The target was the SecDF P1 head subdomain domain-containing protein from Paracoccus.

Target sequence: MSLIRPIIAGAMTLLALVSPAMAETLNLRVTGGQISDSGDTLNVELARQSQRDFATFTQLHVGQRMAIMLDDKVLISPMLRGPIFASSGQLSLPLLLSPEEVVALRDRLGSGKLFLRVTAPAQ

Starting nanobody, numbered sequentially along the chain: EVQLVESGGGLVQAGGFLRLSCELRGSTFSNYVMAWFRQAPGKEREFVAGMNTRTDYAEFVKGRFTISRDNAKSTVYLQMSSLKPEDTAIYFCARSVTNFPNSDEIYYKYWGRGTQVTVSS

Modelled complex:
């Protein structure tokens, strides 16, 4: 019956495609930063455009849970209750990294090539 | 070392009011998010209110509680009014490592020992 109706199978495939696994993504360009002495906090400075883009992105996704990621690792996943403004161009984020990973991250913060990725469900 | 010291808890009649205080010691008060959580017996700890420059409130307490801070005293306050018996809990002060609001307790690294609030009917 379902094989005779490939539309049903296609509809099931379309449901998987319509699944909100599709997320809106924003990349934040990091212009500098530092890791706290304890290694548990990442402080980043954002490029000015990224500061504006982050405020806009968080405003558009109020009422949803977003994730802020470093290299596909989720650093924090807050419920958005309003826009987030990077105070003085900075974000402070939790880290749970090994000492080796912290050393490697410090090198990258000085490189100018670090991005954070932000995701939230597509509207 | 960072320490959070709550005070101001106690026994109060329903409809009454109470002000909780939380002093941050051993660190600057800076841009960190400060928050109040509570835990009633047999329940999970839950977010009550938080702030840095913007305030956030849990839905169940909005309009009855006000969070505020005094940067010179490194102290955050929770002004509680129209208290109900269901507000009975241990109230914990917490500081996030983030500089933006969040309500998930897993993002709070520093916690006080709590202060008991008991609201009698």
């Amino acid at each position: 019956m379902s094989l005779i109706r490939p539309i049903i199978a296609g509809a099931m495939t379309l449901l998987a495609l319509v699944s909100p696994a599709m997320a809106e993504t924003l990349n934040l360009r990091v212009t500098g930063g530092q890791i706290s002495d304890s290694g548990d906090t990442l402080n980043v400075e954002l490029a000015r455009q990224s500061q504006r883009d982050f405020a806009t992105f968080t405003q558009l996704h109020v009422g949803q849970r977003m994730a802020i990621m470093l290299d596909d690792k989720v650093l924090i996943s807050p419920m958005l209750r309003g826009p987030i403004f990077a105070s003085s161009g900075q974000l402070s984020l939790p880290l749970l990294l090994s000492p080796e990973e912290v050393v490697a991250l410090r090198d990258r913060l000085g490189s100018g090539k670090l991005f954070l990725r932000v995701t939230a469900p597509a509207q | 070392e960072v320490q959070l010291v709550e005070s101001g808890g106690g026994l109060v009649q329903a409809g009454g009011f109470l002000r909780l205080s939380c002093e941050l010691r051993g660190s600057t008060f800076s841009n960190y998010v400060m928050a109040w959580f509570r835990q009633a017996p047999g329940k999970e700890r839950e977010f009550v209110a938080g702030m840095n420059t913007r305030t956030d409130y849990a839905e169940f307490v909005k309009g009855r509680f006000t969070i505020s801070r005094d940067n010179a005293k490194s102290t955050v306050y929770l002004q509680m009014s129209s208290l109900k018996p269901e507000d009975t809990a241990i109230y914990f002060c917490a500081r996030s490592v983030t500089n933006f609001p969040n309500s998930d307790e897993i993002y709070y690294k520093y916690w006080g020992r709590g202060t008991q609030v008991t609201v009698s009917s």

All structures and outcomes here are a model's predictions, not laboratory measurements.

## Trial 1: N31H

The first replacement put histidine at the binder's Asn31, a CDR1 residue that only grazed the target's Ser87. Predicted affinity increased, and N31H became the incumbent.

His31 formed a hydrogen bond with Ser92, on a strand of the target. The imidazole ring probably reached a polar partner that the shorter asparagine could not.

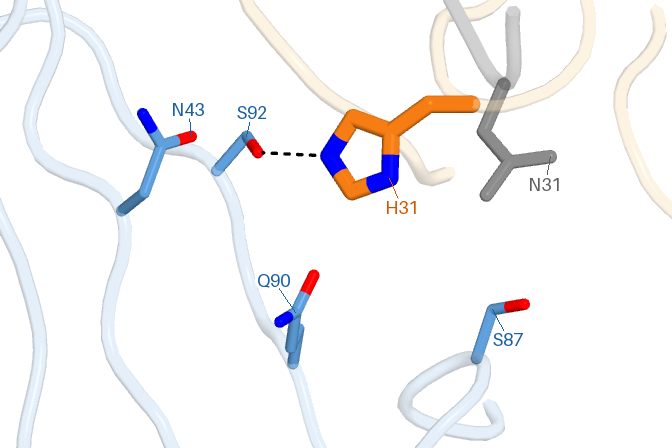
N31H near the target's Asn43, Ser87, Gln90 and Ser92, with the old side chain in gray, the new one in orange and target residues in blue. Only one of the repeated predictions is pictured each time, with dashes for its possible hydrogen bonds; the text goes by what most predictions agree on, which may be fewer bonds.

## Trial 2: Y57Q+V97S

The binder's Tyr57, in CDR2, lightly touched the target's Arg81, while Val97, in CDR3, rested against the target's Pro94. With glutamine and serine in their places, the design scored below the incumbent.

Ser97 still met Pro94, and Gln57 brushed the target's Pro83. Nearby, the binder's Glu59 gained a salt bridge with Arg81, but its Asp56 stopped packing against that arginine and its Arg54 lost a hydrogen bond to the Pro83 backbone. Either the CDR2 rearrangement or a polar serine against the proline ring could have been responsible.

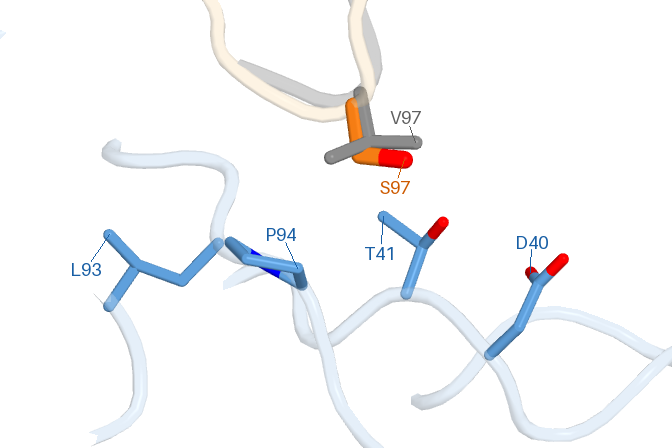
V97S beside the target's Asp40, Thr41, Leu93 and Pro94.

## Trial 3: V97L

Val97, the binder's contact with target Pro94, was next lengthened to leucine. The replacement was predicted to be tolerated, with no clear gain, so valine stayed.

Leu97 lay against Pro94 as well. The extra carbon found no new partner, which suggests that valine already covered the useful nonpolar surface.

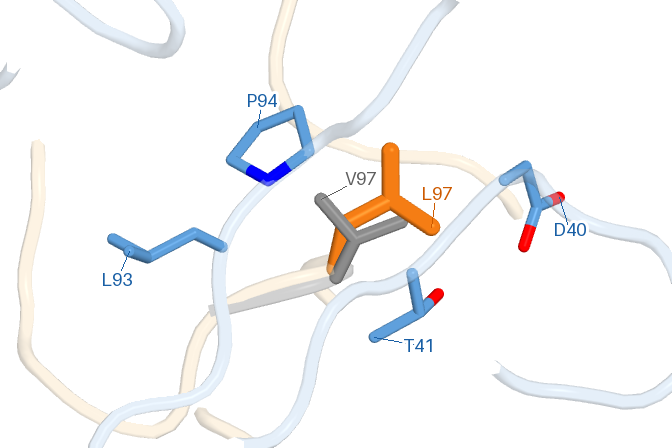
V97L with the target's Pro94 and the nearby Asp40, Thr41 and Leu93.

## Trial 4: R54K+K109D

Two basic binder residues changed together. Arg54 lay against the target's Gly82 and hydrogen-bonded to the backbone of Gly82 and Pro83. Lys109, in CDR3, formed a salt bridge with the target's Asp40 and a hydrogen bond with Ser38. By the model, the variant was far less likely to bind, and it was dropped.

The model could not place this nanobody reliably, leaving no new contacts to interpret. An aspartate facing Asp40 would turn attraction into repulsion, and lysine offers fewer hydrogen-bond donors than arginine, but the two effects could not be separated.

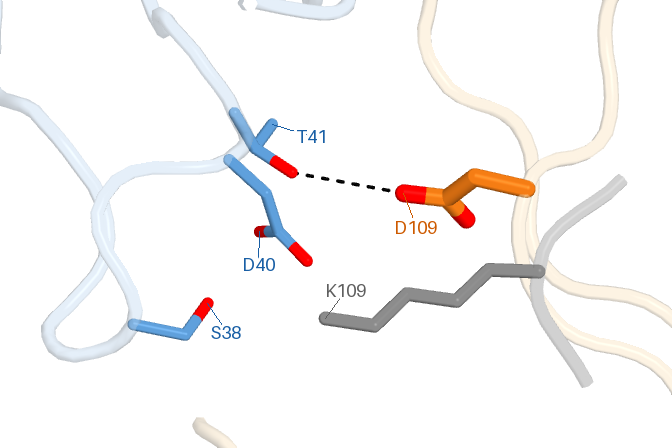
K109D and the target's Ser38, Asp40 and Thr41.

## Trial 5: R54L+D56G

Both replacements fell in CDR2, where Arg54 held the target backbone at Gly82 and Pro83, and Asp56 leaned on the target's Arg81. Predicted affinity decreased sharply, and the incumbent stood.

Again, no trustworthy binding arrangement emerged. Leucine cannot make side-chain hydrogen bonds, and glycine removes a negative charge beside Arg81 while making the loop more flexible. Together they may have loosened CDR2 from this target loop.

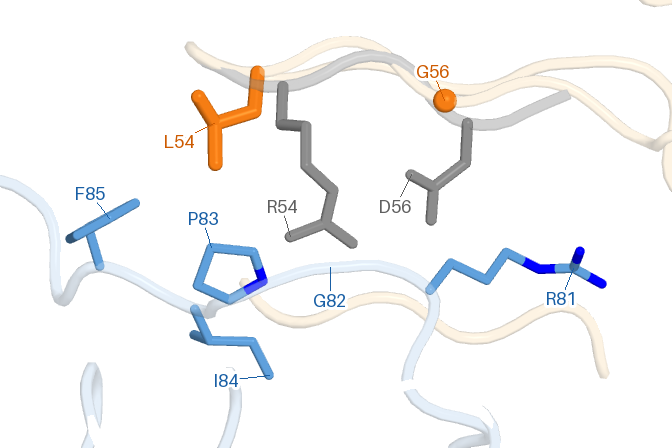
R54L+D56G laid onto the earlier design's pose, beside the target's Arg81 through Phe85.

## Trial 6: N102V

Asn102, in the binder's CDR3, made only glancing contact with the target's Pro78. Valine there was predicted to be advantageous, and N102V joined N31H in the incumbent.

Val102 itself just brushed the target's Ile76 and Pro78. More happened around the target's Arg81, which gained a salt bridge with binder Asp56 and a hydrogen bond with the backbone of binder Tyr57, while losing one with binder Ser103. A small hydrophobic residue plausibly suited the neighboring isoleucine and proline, though the benefit may also have come indirectly through CDR2.

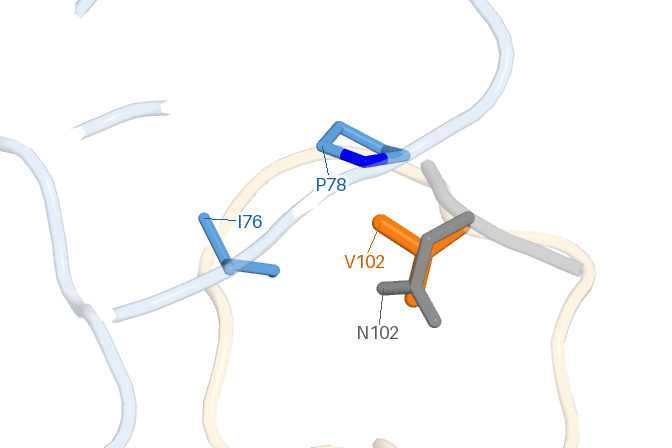
N102V next to the target's Ile76 and Pro78.

## Trial 7: T53S+P101I

The binder's Thr53, in CDR2, skimmed the target's Ser87, and Pro101, in CDR3, had no consistent target contact. The variant with serine and isoleucine scored above the incumbent, so both were carried forward alongside N31H and N102V.

Neither new residue touched the target steadily, although the binder's framework residue Phe47 now settled against target Arg81. Direct contacts do not explain the gain. Removing a proline or a branched side chain may have let the loops sit differently, but neither replacement was tested alone.

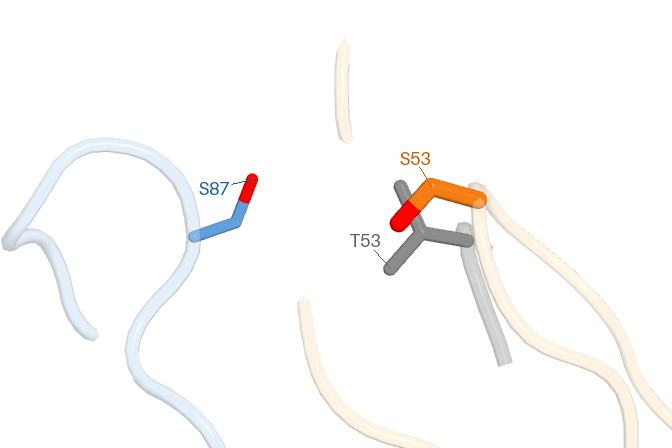
T53S near the target's Ser87.

## Trial 8: T98I+V102M

Two CDR3 side chains grew larger. Thr98 sat at the fringe of the target's Ile76, Ser92 and Pro94, while Val102 by now rested on the target's Pro78. The pair was predicted to be severely damaging and was not kept.

Ile98 pressed against Ser92 and Pro94, and Met102 retained Pro78. Elsewhere, however, the binder's Phe47 and Asp56 lost their packing with target Arg81, and the salt bridge from binder Asp104 to target Arg65 disappeared. The added bulk may have shifted the nanobody, buying local contact at the expense of the wider interface.

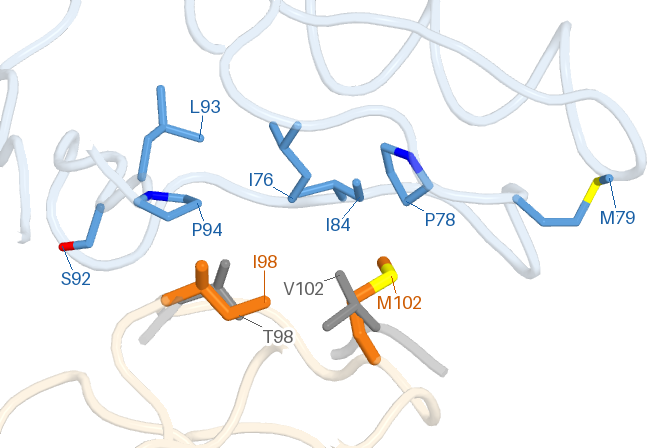
T98I+V102M among target residues including Ile76, Pro78, Ser92 and Pro94.

## Trial 9: N99G

The binder's Asn99 hydrogen-bonded to the target backbone at Gln90 and Ser92 and lay against Leu91 and Ser92. Replacing it with glycine put the design far below the incumbent.

Gly99 kept only a faint contact with Ser92. An asparagine amide can both donate and accept hydrogen bonds, a good match for the exposed backbone of a strand. Removing it probably took away a central anchor and left CDR3 floppier too.

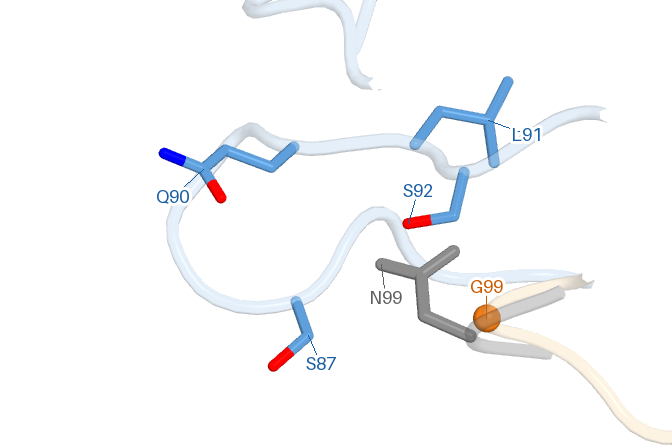
N99G facing the target's Ser87, Gln90, Leu91 and Ser92.

## Trial 10: S103L+Y107N

In CDR3, Ser103 barely reached the target's Arg81. Tyr107 covered the target's Ile76, Ser77 and Pro94 and made a hydrogen bond to the Ser77 backbone. With leucine and asparagine at these positions, predicted affinity decreased, and neither was retained.

Leu103 made fuller contact with Arg81, but Asn107 held only Ile76. The binder's Phe100 and Val102 lost their packing against Ile76 and Pro78, respectively, and Phe47 left Arg81. Binder Tyr32 picked up target Ser92, while binder Lys62 came close to the like-charged Arg81. Loss of the tyrosine is a plausible cause, though this trial did not isolate it.

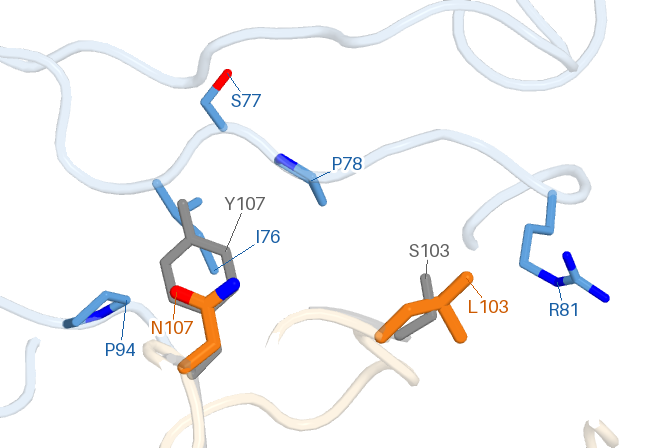
S103L+Y107N with the target's Ile76, Ser77, Pro78, Arg81 and Pro94.

## Trial 11: D56Y

The binder's Asp56 lay against the target's Arg81 and formed a salt bridge with it. Tyrosine here made the nanobody less likely to bind, by the model, so aspartate remained.

Tyr56 still touched Arg81 but had no charge to offer it. The arginine regained a hydrogen bond with binder Ser103, while losing its contacts with Phe47 and the Tyr57 backbone. The carboxylate had probably helped hold Arg81 where several binder residues could reach it.

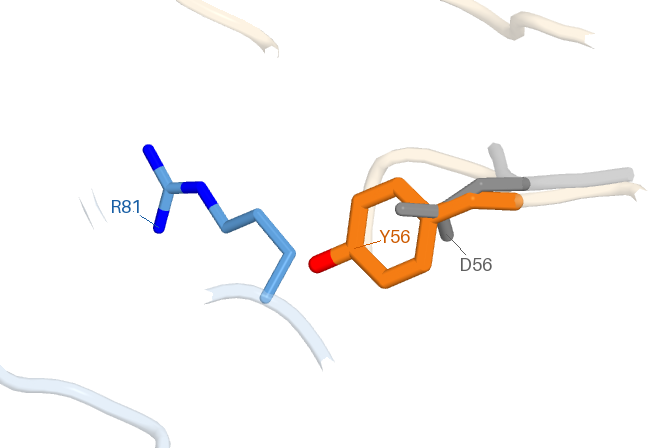
D56Y beside the target's Arg81.

## Trial 12: Y107V

This time the binder's Tyr107 changed alone, with valine replacing the side chain that spanned the target's Ile76, Ser77 and Pro94. The replacement was predicted to be damaging and was discarded.

Val107 reached only Ile76, and the hydrogen bond to Ser77 was gone. The binder's Lys109 gained packing with target Asp40, while Phe47 lost Arg81. Valine seems to have been too short to do the tyrosine's work, despite being hydrophobic.

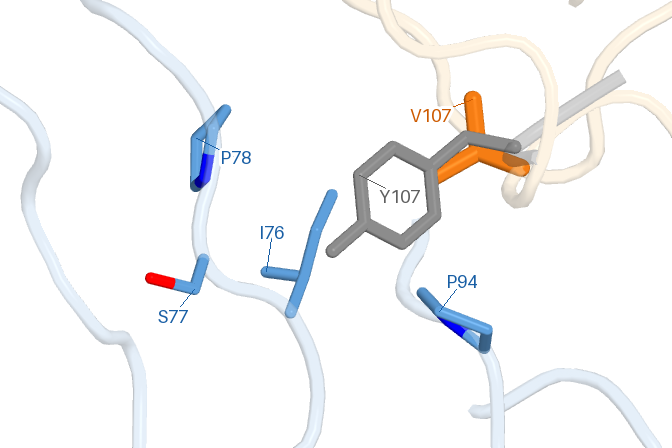
Y107V and the target's Ile76, Ser77, Pro78 and Pro94.

## Trial 13: Y57K

The binder's Tyr57 hydrogen-bonded to the target's Arg81 through its backbone, which a lysine could in principle also do. The lysine variant scored below the incumbent.

Lys57 had no stable target contact. The binder's Phe47 and Asp56 no longer packed against Arg81, and Arg54 lost the target's Phe85, its partner in the incumbent. A positive charge near Arg81 may have been unwelcome, but the spread of the losses suggests that the tyrosine ring also supported the shape of CDR2.

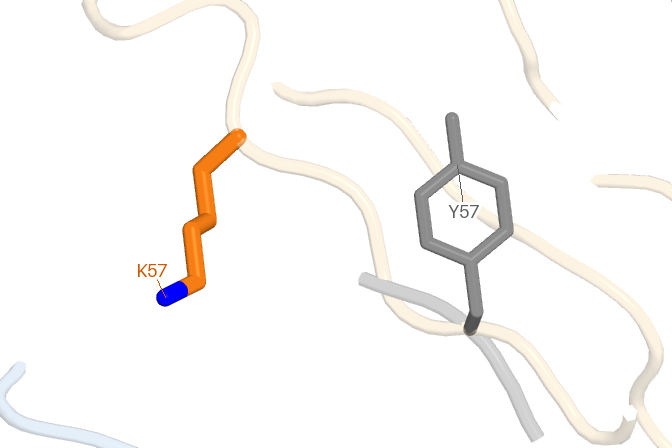
Y57K, with the old binder laid onto the new pose and no target residue close enough to be drawn.

## Trial 14: R54S

Serine replaced the binder's Arg54, whose long side chain rested against the target's Phe85. Predicted affinity was essentially unchanged, and the incumbent kept its arginine.

Ser54 made no lasting contact with the target, so the Phe85 contact apparently contributed little. This points toward K109D and D56G as the costlier replacements in trials 4 and 5, though only tentatively, because Arg54 had different contacts in that earlier incumbent.

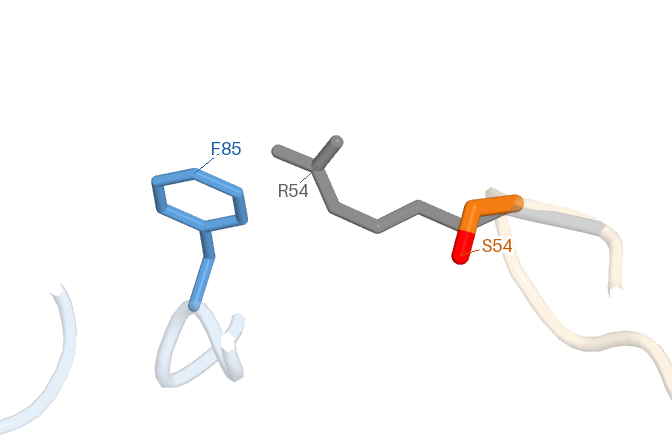
R54S near the target's Phe85.

## Trial 15: Y107L

Leucine, longer than valine, was tried in place of the binder's Tyr107, against the target's Ile76, Ser77 and Pro94. The model judged this design less likely to bind, and tyrosine stayed.

Like valine, Leu107 held only Ile76. The binder's Asp104 gained a hydrogen bond to the backbone of target Met79, while Val102 slipped off Pro78. Extra aliphatic length apparently could not make up for the missing contacts with Ser77 and Pro94.

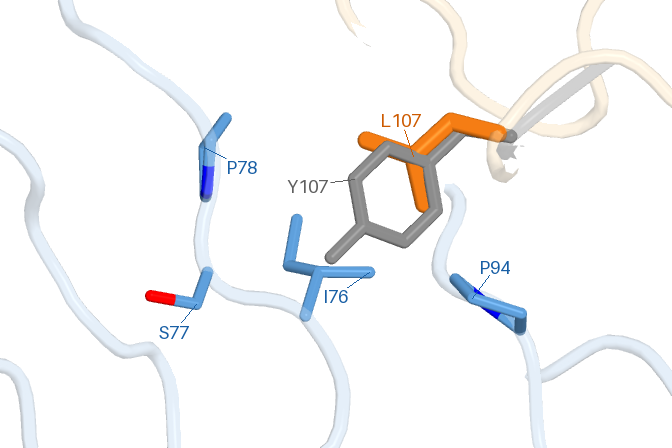
Y107L alongside the target's Ile76, Ser77, Pro78 and Pro94.

## Trial 16: Y57P

Proline went in at the binder's Tyr57, the site of the backbone hydrogen bond to target Arg81. Predicted affinity decreased, leaving the incumbent in place.

Pro57 had no steady partner on the target. As with lysine, Phe47 and Asp56 lost their packing against Arg81 and Arg54 left Phe85, although the binder's Phe60 now met Arg81. Proline restricts the backbone, but the same losses from two very different residues suggest that the missing tyrosine was the common cause.

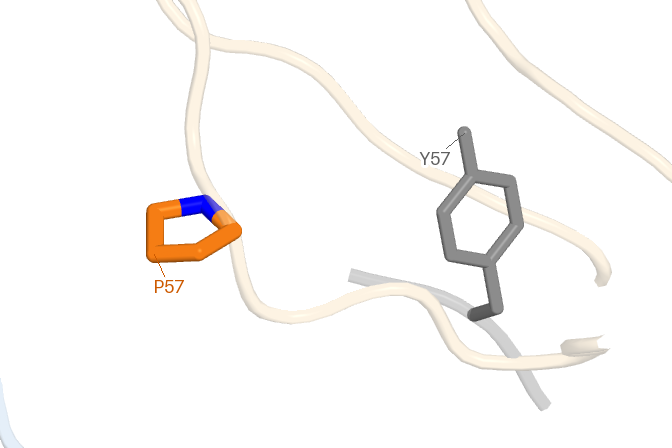
Y57P, with the old binder overlaid on the new pose and no target residue near enough to show.

## Trial 17: R54Y

The binder's Arg54 was exchanged for tyrosine, putting an aromatic ring at the position that touched the target's Phe85. The variant scored about level with the incumbent and was not adopted.

Tyr54 did not settle against Phe85 or any other target residue. With both a small serine and a large tyrosine tolerated, position 54 appeared to be peripheral in this design.

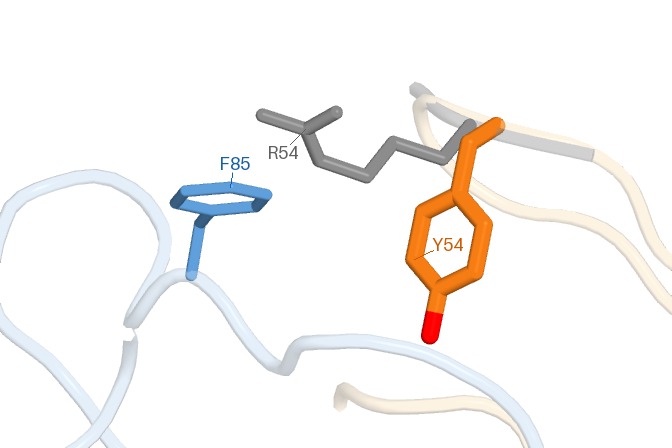
R54Y with the target's Phe85.

## Trial 18: Y107F

Phenylalanine removed just the hydroxyl from the binder's Tyr107, the residue that hydrogen-bonded to the target's Ser77 backbone and covered Ile76 and Pro94. The replacement was predicted to be highly damaging and was rejected.

Phe107 lay against Ile76 and Pro78, having lost Ser77 and Pro94, while binder Ser103 gained packing with target Arg81. The hydroxyl probably both anchored and oriented the ring, since every replacement at 107 lost that hydrogen bond and scored lower. The contacts do not explain why phenylalanine fared worse than valine or leucine.

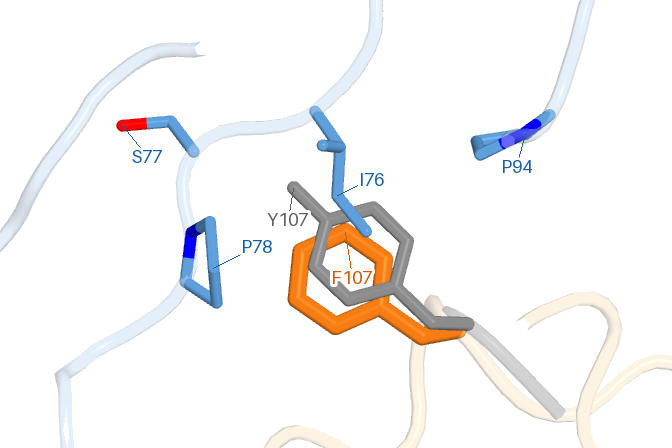
Y107F next to the target's Ile76, Ser77, Pro78 and Pro94.

## The final design

The best design was the incumbent from trial 7, carrying N31H+T53S+P101I+N102V. It scored far above the starting nanobody, and the model was confident in its interface.

Final sequence: EVQLVESGGGLVQAGGFLRLSCELRGSTFSHYVMAWFRQAPGKEREFVAGMNSRTDYAEFVKGRFTISRDNAKSTVYLQMSSLKPEDTAIYFCARSVTNFIVSDEIYYKYWGRGTQVTVSS

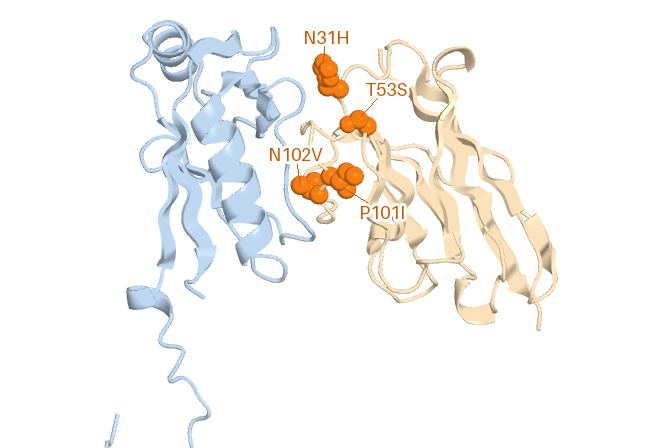
The whole final complex, with the target in pale blue, the binder in pale orange and the side chains that differ from the start as orange spheres.

## What this target wants from a binder

The predictions favor a CDR3 that hydrogen-bonds to the target's backbone while covering the hydrophobic surface beside it. The clearest anchors were the binder's Asn99, with its amide at target Gln90 and Ser92, and Tyr107, which appeared to need both ring and hydroxyl. Binder Phe100 lay against the target's Ile76, Ile84, Leu91 and Leu93, though it was never varied. Modest hydrophobic side chains suited the target's prolines: valine or leucine at 97 for Pro94, and valine at 102 for Pro78.

Around that core, the predictions favor complementary charges, with binder Asp56 facing target Arg81, Asp104 facing Arg65 and Lys109 facing Asp40. Of these, only Asp56 was tested alone. They also favor histidine at 31, tyrosine at 57 and the combination of Ser53 and Ile101, while position 54 accepted quite different side chains.

The modelled results argue against removing the backbone-binding groups at 99 and 107, or disturbing the binder's Asp56 and Tyr57 around target Arg81. Reversing the charge at 109 and adding bulk at 98 and 102 also look risky, although that evidence came only from paired replacements.